# Nanobody edits against a DUF2922 domain-containing protein

The target was a DUF2922 domain-containing protein from Eubacteriales.

Target sequence: MALSSTKVVRLTFTTAVGKTFAITIDNPKEDLQLTEAMAAMNSIIASDIFLTPSGALTGIRDIKVIDTTTNDLYDPPQA

Starting nanobody, numbered sequentially along the chain: QVQLQESGGGLVQAGGSLRLSCAASGRTSSILIEGWFRQAPGKEREFVAAIDTIIGGTKYVDSVKGRFTISRDNSKNTVYLEMNSLKPEDTAVYYCGALSLYGYSGGGLNDADYWGQGTQVTVSS

Computed backbone of the complex, before any changes:
Amino acid sequence: MALSSTKVVRLTFTTAVGKTFAITIDNPKEDLQLTEAMAAMNSIIASDIFLTPSGALTGIRDIKVIDTTTNDLYDPPQA
Amino acid sequence: QVQLQESGGGLVQAGGSLRLSCAASGRTSSILIEGWFRQAPGKEREFVAAIDTIIGGTKYVDSVKGRFTISRDNSKNTVYLEMNSLKPEDTAVYYCGALSLYGYSGGGLNDADYWGQGTQVTVSS
């Protein structure tokens, strides 16, 4: 029996044509601060390197930390 | 924490080619943009090329467009710079830099959060 958890942060941007684009990052640090995430997102926007199908990234839309806990009660025997 | 290690530098004649590698280790999932920068003696470090780790968008300084190609192998956390048609003015120490989720720069490509130690590229005439 193994208990595991996964954590991701999802950074959602607005785009030039008014749609959204999201970046998901695995294993964020435990105490990720809003100011850190916003600074990273602003650096990404300023870089002007992300050319999405809906245009350049223009703003910050959403920041979420998504935490999932899995309790693995059984694994099959290996062949 | 992210560690970057460049390799592939060396001496080459003008018109020649080199391929630089930048291997990333540590908390590599936090890296969002990686790039190459160079510093010639007596000059400030300048941007050369960058690639994002999500959709593979690229950007180059005008002086290397058509000659240099940046690429990334996500499975190896390694970024490459293929340098063709090298000129003596390309001589510099080349640095790998990375922008991460934990950076405080806010300034885009020119203020990377992590840097490698650099690798020397020398192009003789």
């Amino acid at each position: 029996m193994a208990l595991s958890s996964t954590k991701v942060v999802r950074l959602t941007f607005t785009t030039a044509v008014g749609k959204t684009f999201a970046i998901t990052i695995d294993n964020p640090k435990e105490d990720l601060q809003l100011t850190e995430a916003m600074a990273a997102m602003n650096s990404i926007i300023a870089s002007d390197i992300f050319l999405t199908p809906s245009g350049a990234l223009t703003g910050i839309r959403d920041i979420k930390v998504i935490d999932t806990t899995t309790n693995d009660l059984y694994d099959p025997p290996q062949a | 924490q992210v560690q970057l290690q460049e390799s592939g530098g060396g001496l080459v004649q003008a018109g020649g080619s080199l391929r630089l590698s930048c291997a990333a280790s540590g908390r590599t999932s936090s890296i969002l943009i990686e790039g190459w920068f160079r510093q010639a003696p007596g000059k400030e470090r300048e941007f050369v090329a960058a690639i994002d780790t999500i959709i593979g968008g690229t950007k180059y300084v005008d002086s290397v467009k058509g000659r240099f190609t940046i690429s990334r192998d996500n499975s190896k956390n390694t970024v490459y710079l293929e340098m063709n048609s090298l000129k003596p003015e390309d001589t510099a120490v080349y640095y790998c830099g990375a922008l991460s989720l934990y950076g405080y720069s806010g300034g885009g490509l020119n203020d990377a959060d992590y840097w490698g130690q650099g690798t020397q590229v020398t192009v003789s005439s």

Nothing was measured in an assay; all structures and effects on binding were predicted by a model.

## CDR1 and its neighboring loops

Round 1 made the edit Ser30Leu in CDR1, where the serine only grazed target Ile25. Predicted affinity was essentially unchanged, and the starting design remained the running best. The leucine brushed target residues Ile25 through Lys29 without settling against any, which may explain why the added hydrophobic bulk brought no benefit.

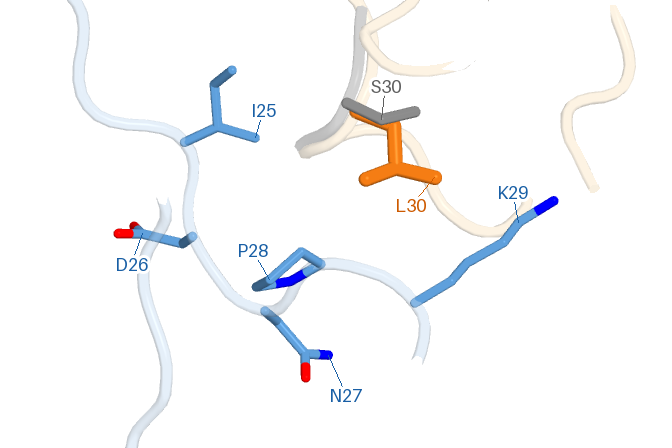
Ser30Leu is shown beside target Ile25 through Lys29, with the old side chain gray, the new one orange and target residues blue. In every panel, a dashed line is a polar contact in that particular model; only those that persist from model to model count as bonds in the text.

Round 2 tested Ser29Gly+Leu32Asp. Binder Ser29 lightly touched target Ile25 and Asp26, while binder Leu32 rested against target Ile25 and Ile44. The calculation strongly disfavored the pair, and no reliable pose emerged. Placing a charge against these isoleucines was probably costly, although the glycine could also have loosened the loop.

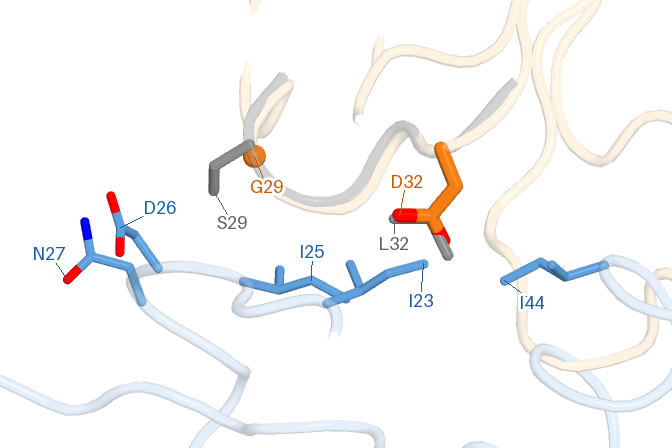
Ser29Gly+Leu32Asp is overlaid on the earlier design's pose, near target Ile23, Ile25, Asp26 and Ile44.

In round 3, Gly57Trp replaced a CDR2 glycine that made marginal contact with target Ile49. The variant came out behind in the prediction. The model could not place it with confidence, so crowding by the large indole ring was only a possible explanation.

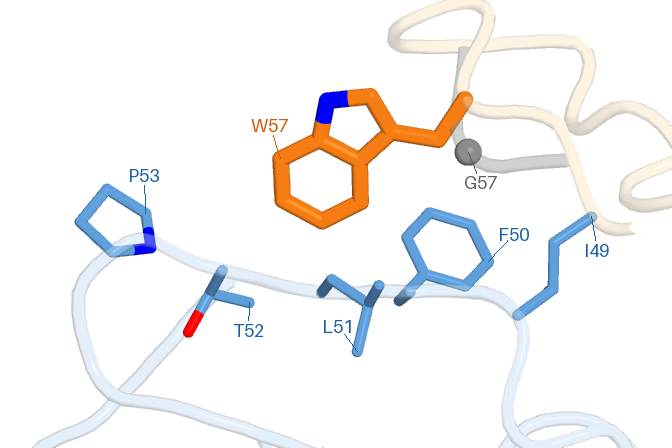
Gly57Trp is shown beside target Ile49 through Pro53.

Round 4 introduced Leu101Phe+Tyr102Ile in CDR3. The leucine lay against target Leu11, Ile25 and Leu32; the tyrosine contacted target Lys29 and Leu32 and hydrogen-bonded to the Lys29 backbone. Predicted affinity decreased, and the pose was uncertain. Losing the tyrosine's hydroxyl may have mattered, but the effects of the two edits could not be separated.

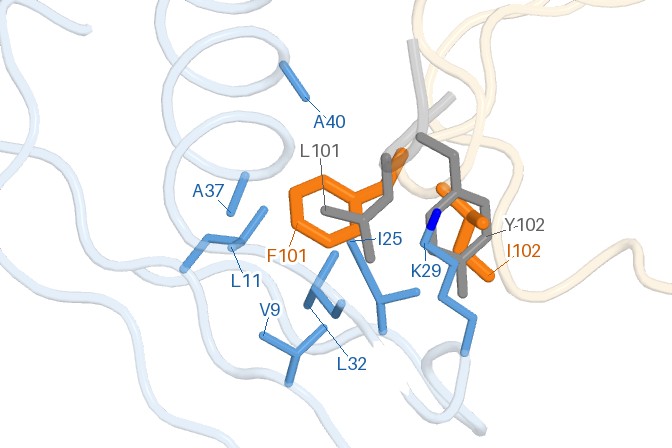
Leu101Phe+Tyr102Ile is shown with target Leu11, Ile25, Lys29 and Leu32.

Round 5 applied Ser29Val+Leu32Phe to the serine near target Ile25 and Asp26 and the leucine against target Ile25 and Ile44. The variant came out level with the running best in the prediction and was not kept. The valine stayed peripheral, while the phenylalanine additionally reached target Leu11 and Ile23. This hydrophobic patch apparently accepted a larger side chain without rewarding it.

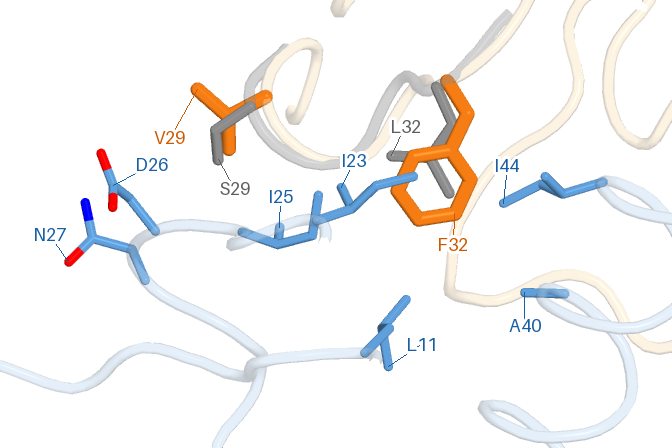
Ser29Val+Leu32Phe is shown among target Leu11, Ile23, Ile25, Asp26 and Ile44.

Round 6 made Leu32Ser alone, changing the same binder leucine between target Ile25 and Ile44. Predicted affinity decreased sharply, and the model found no dependable pose. Together with the aspartate and phenylalanine variants, this suggested that the position needed a substantial nonpolar side chain to cover the patch between the target's strand and helix.

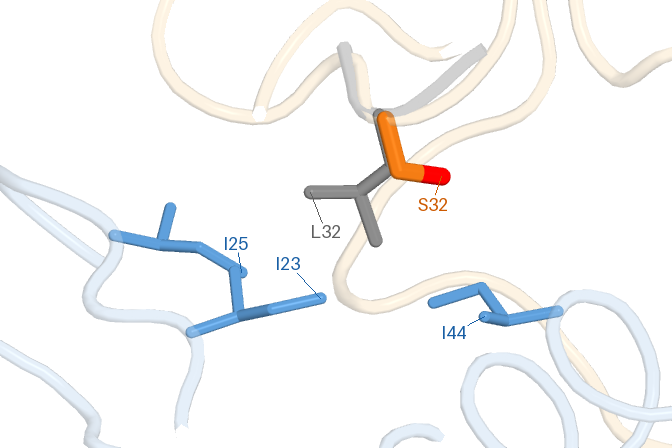
Leu32Ser is overlaid on the earlier design's pose, beside target Ile23, Ile25 and Ile44.

## CDR2 and the target loop around Leu51

Round 7 tested Ile55Met, at an isoleucine nestled against target Phe21, Phe50, Leu51 and Thr52. The calculation showed no clear preference, so the starting design stayed. Methionine retained packing only with Phe21, suggesting that the other contacts were dispensable here while a hydrophobic side chain still met that ring.

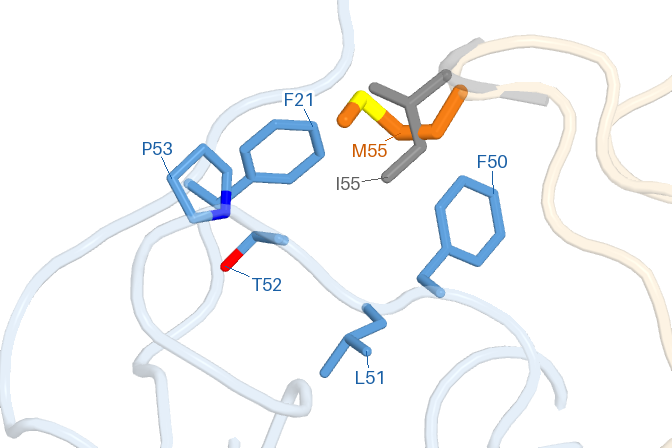
Ile55Met is shown with target Phe21 and Phe50 through Pro53.

Round 8 combined Ile55Leu+Gly57Asn, changing that same isoleucine and the glycine that skimmed target Ile49. The pair came out ahead in the prediction and became the running best. Binder Leu55 contacted target Phe21 and Thr52, while binder Asn57 lay along target Ile49, Phe50 and Leu51 and hydrogen-bonded to the Leu51 backbone. A compact amide suits a loop with available backbone groups, making the asparagine a plausible source of the gain, though neither edit was tested alone.

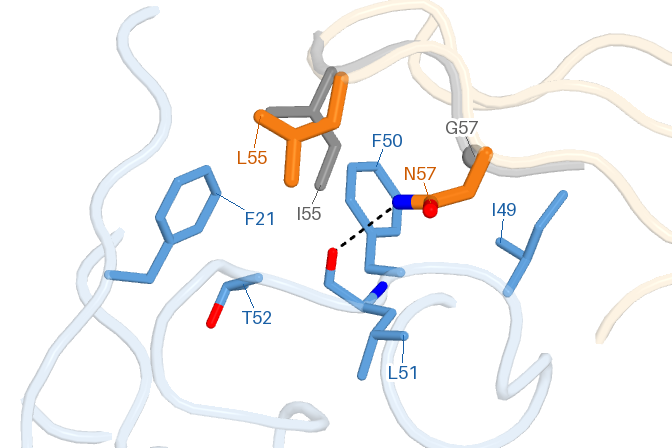
Ile55Leu+Gly57Asn is shown beside target Phe21 and Ile49 through Thr52.

In round 9, Arg27Tyr+Leu55Ser changed a CDR1 arginine bonded to the backbone of target Asn27 and the leucine against target Phe21 and Thr52. The calculation disfavored this variant. The tyrosine preserved the Asn27 hydrogen bond, but the serine scarcely reached Phe21, and binder Asn57 lost its bond to target Leu51. Hydrophobic packing at binder position 55 may therefore have helped hold the nearby asparagine in place.

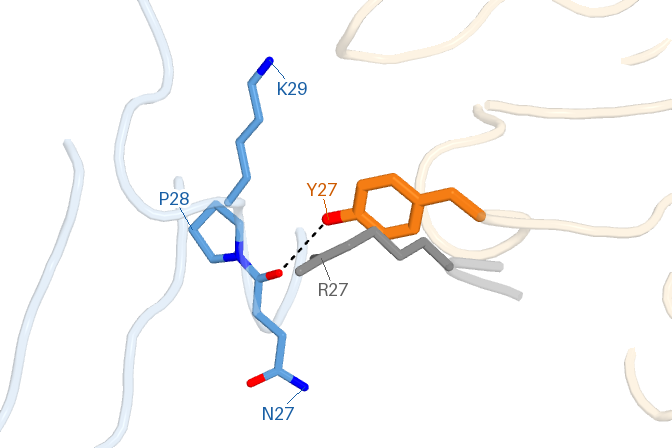
Arg27Tyr is shown near target Asn27, Pro28 and Lys29.

## CDR3, the target helix and the flanking contacts

Round 10 introduced Leu101Tyr+Gly106Ser. The leucine sat among target Leu11, Ile25, Leu32 and Ala37, and the glycine's backbone hydrogen-bonded to target Ser43. Predicted affinity increased, and both edits were carried forward. Binder Tyr101 packed against target Val9, Ile25, Pro28 and Leu32 and bonded to the target Lys29 backbone, a link that binder Tyr102 gave up. The new serine only brushed Ser43. Tyrosine's combination of a nonpolar ring and a polar tip probably suited this site, although the paired edits left the credit uncertain.

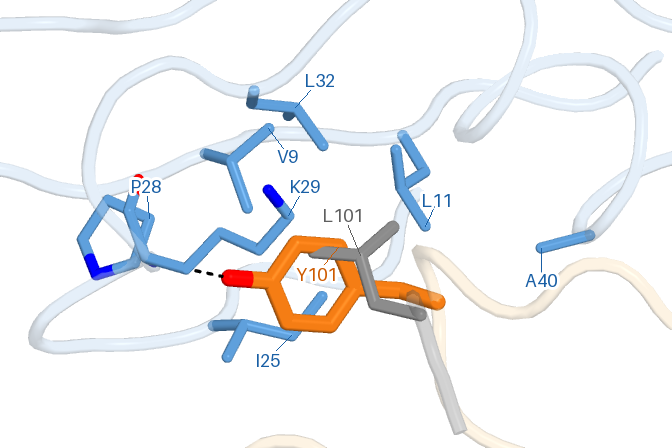
Leu101Tyr is shown among target Val9, Leu11, Ile25, Pro28, Lys29 and Leu32.

Round 11 made Ser29Ile+Leu109Ile, at the serine bordering target Ile25 and Asp26 and a leucine resting on target Ser47. The variant fell behind the running best in the prediction. Binder Ile29 now packed against both its target neighbors, and binder Ile109 kept the Ser47 contact. Elsewhere, binder Arg27 lost a hydrogen bond to target Pro28, and binder Tyr102 lost its packing with target Glu36. The β-branched side chains may have shifted the loops at a cost that outweighed the local gain.

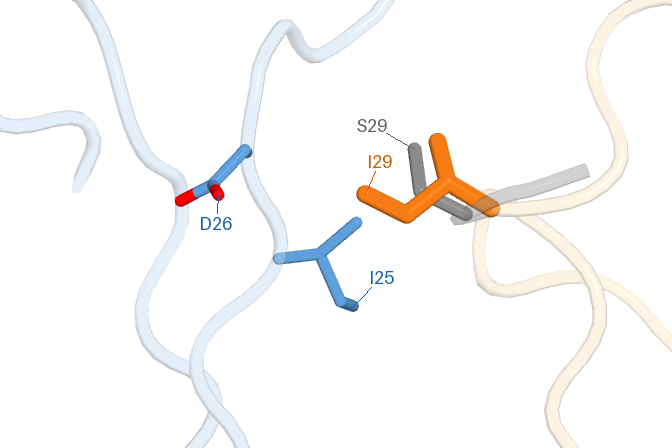
Ser29Ile is shown beside target Ile25 and Asp26.

Round 12 tested Ile33Thr+Tyr101Trp. The isoleucine contacted target Ile44, Ile49 and Phe50, and the tyrosine held its site beside target Pro28 and Lys29. Predicted affinity decreased. Threonine made only faint contact with Ile49 and Phe50. Tryptophan reached target Leu11, Ala37 and Ala40 but lacked the Lys29 hydrogen bond, and binder Arg27 lost its bonds to the target backbone. Either thinner hydrophobic packing at binder position 33 or the missing polar links could have been responsible.

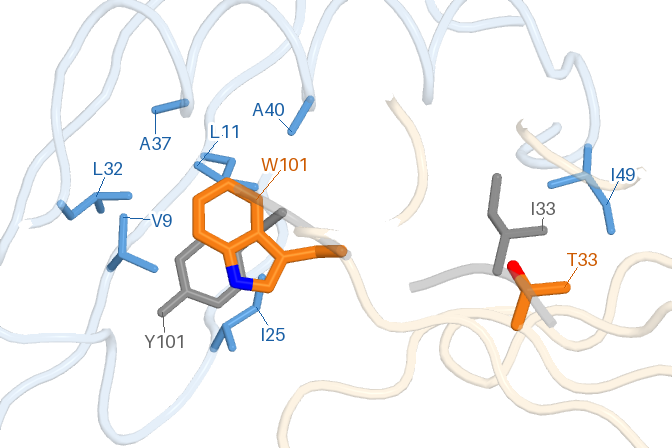
Ile33Thr+Tyr101Trp is shown with target Val9, Leu11, Ile25, Leu32, Ala37, Ala40 and Ile49.

In round 13, Asn57Ile+Gly108Ala replaced the asparagine bonded to target Leu51 and a glycine whose backbone bonded to target Ser43. The pair came out far behind in the prediction, with no trustworthy pose to inspect. Isoleucine cannot form a side-chain hydrogen bond, and alanine permits fewer backbone conformations than glycine, so either edit could have contributed.

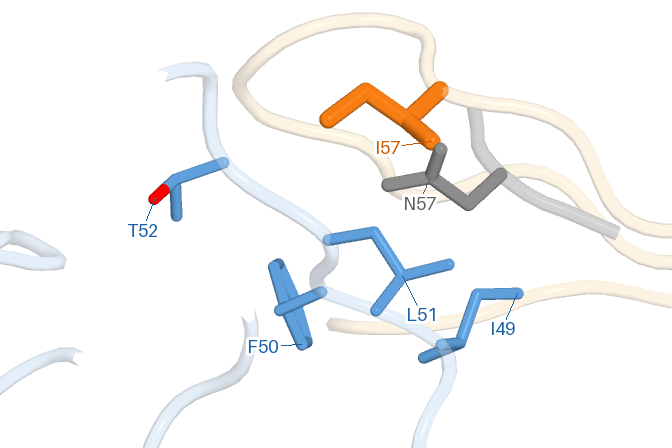
Asn57Ile is shown beside target Ile49 through Thr52.

Round 14 applied Gly103Asn+Leu109Tyr to a glycine lying loosely over target Glu36, Ala39 and Ala40 and to the leucine on target Ser47. The calculation heavily disfavored the result. The tyrosine covered target Ala46 and Ser47, but the asparagine found no stable partner. Binder Tyr102 lost its packing with Glu36, and binder Gly108 its bond to target Ser43, suggesting that the added bulk disturbed the fit of CDR3 along the helix.

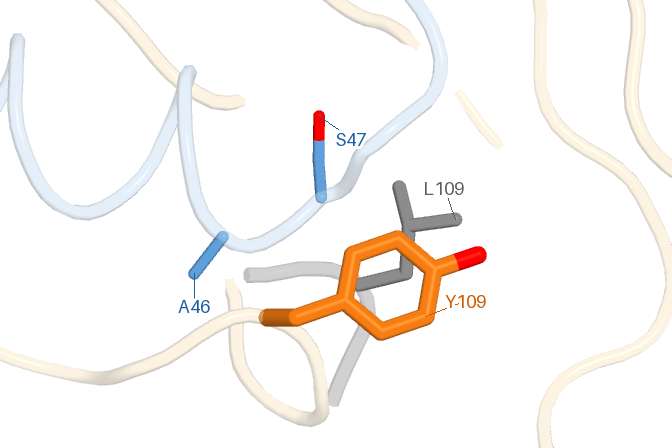
Leu109Tyr is shown next to target Ala46 and Ser47.

Round 15 made the single edit Ser105Arg, at a serine that by then only grazed target Ala39 and Ser43. The calculation favored it, and it joined the running best. The arginine packed against target Ala40 and Ser43 and hydrogen-bonded to the latter. Binder Gly103 also gained a backbone-to-backbone bond with target Glu36, and binder Tyr104 gained packing with target Thr35. Arginine's long stem and polar end probably helped seat the surrounding loop on the helix.

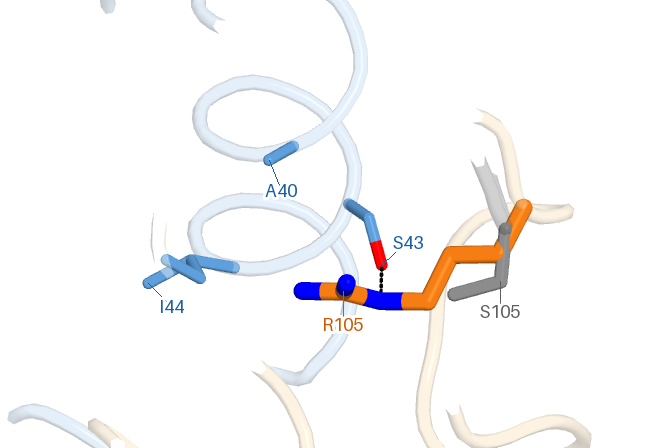
Ser105Arg is shown with target Ala40, Ser43 and Ile44.

Round 16 tested Asn57Gly+Tyr101Leu, restoring the starting residues at the positions bonded to the backbones of target Leu51 and Lys29. Predicted affinity decreased steeply. Both hydrogen bonds disappeared, as did the one between binder Gly103 and target Glu36. The leucine's hydrophobic packing and a new salt bridge from binder Lys59 to target Asp48 did not compensate, which supported the joint importance of the backbone links.

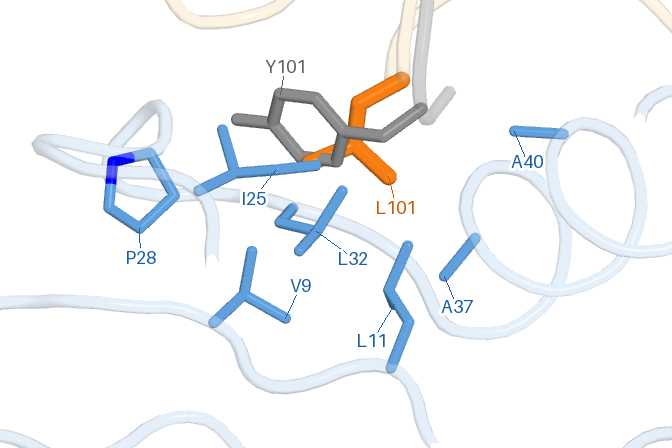
Tyr101Leu is shown among target Val9, Leu11, Ile25, Pro28, Leu32 and Ala37.

Round 17 combined Asn57Gly+Tyr104Ser. The asparagine engaged target Ile49 and Leu51, while the tyrosine lay across target Thr35, Glu36 and Ala39, hydrogen-bonding to Thr35 and the Glu36 backbone. This variant came out far behind in the prediction. Only glancing contacts remained, from glycine to Ile49 and from serine to Ala39, although the salt bridge to target Asp48 appeared again. Weakening the hold on both the loop and the helix probably caused the drop, with each edit's share unknown.

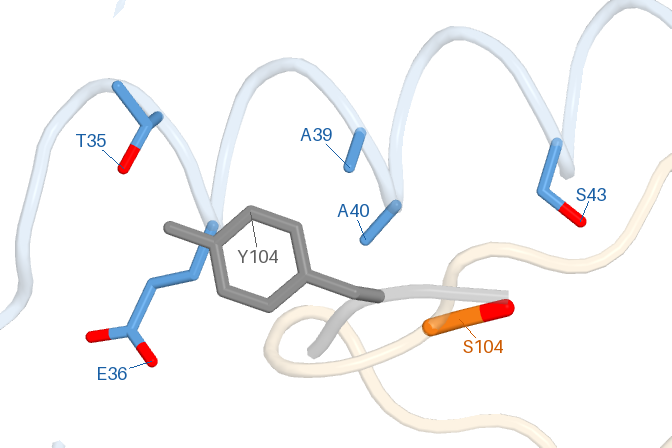
Tyr104Ser is shown beside target Thr35, Glu36, Ala39, Ala40 and Ser43.

## The interface as a whole

The best design overall came from round 15 and carried Ile55Leu+Gly57Asn+Leu101Tyr+Ser105Arg+Gly106Ser. It came out far ahead of the starting nanobody in the prediction, with a confidently modelled interface.

Final sequence: QVQLQESGGGLVQAGGSLRLSCAASGRTSSILIEGWFRQAPGKEREFVAAIDTILGNTKYVDSVKGRFTISRDNSKNTVYLEMNSLKPEDTAVYYCGALSYYGYRSGGLNDADYWGQGTQVTVSS

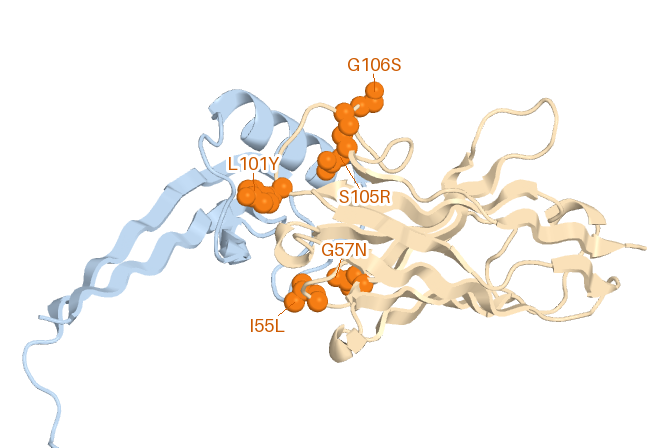
The final complex is shown with the target pale blue, the binder pale orange and the side chains that differ from the start as orange spheres.

The predictions favored a binder that covered the target's hydrophobic surface and hydrogen-bonded to the backbone beside it. In CDR1 and CDR2, that meant leucine or phenylalanine at binder position 32 against target Ile25 and Ile44, isoleucine at 33 against target Ile49 and Phe50, a nonpolar side chain at 55 against target Phe21, and asparagine at 57 for the target Leu51 backbone. In CDR3, it meant tyrosine at 101 for the target Lys29 backbone, with tyrosine at 104 and arginine at 105 along the helix. Single edits supported the choices at 32 and 105; the others rested mainly on paired edits.

The calculation disfavored serine or aspartate at binder position 32 and tryptophan at 57. It also disfavored pairs that put small polar residues at 33, 55 or 104, removed Asn57 or Tyr101, or enlarged the glycines at 103 or 108. Extra hydrophobic contact alone did not reliably increase predicted affinity; each favored variant added a side chain that both packed against the target and hydrogen-bonded to it.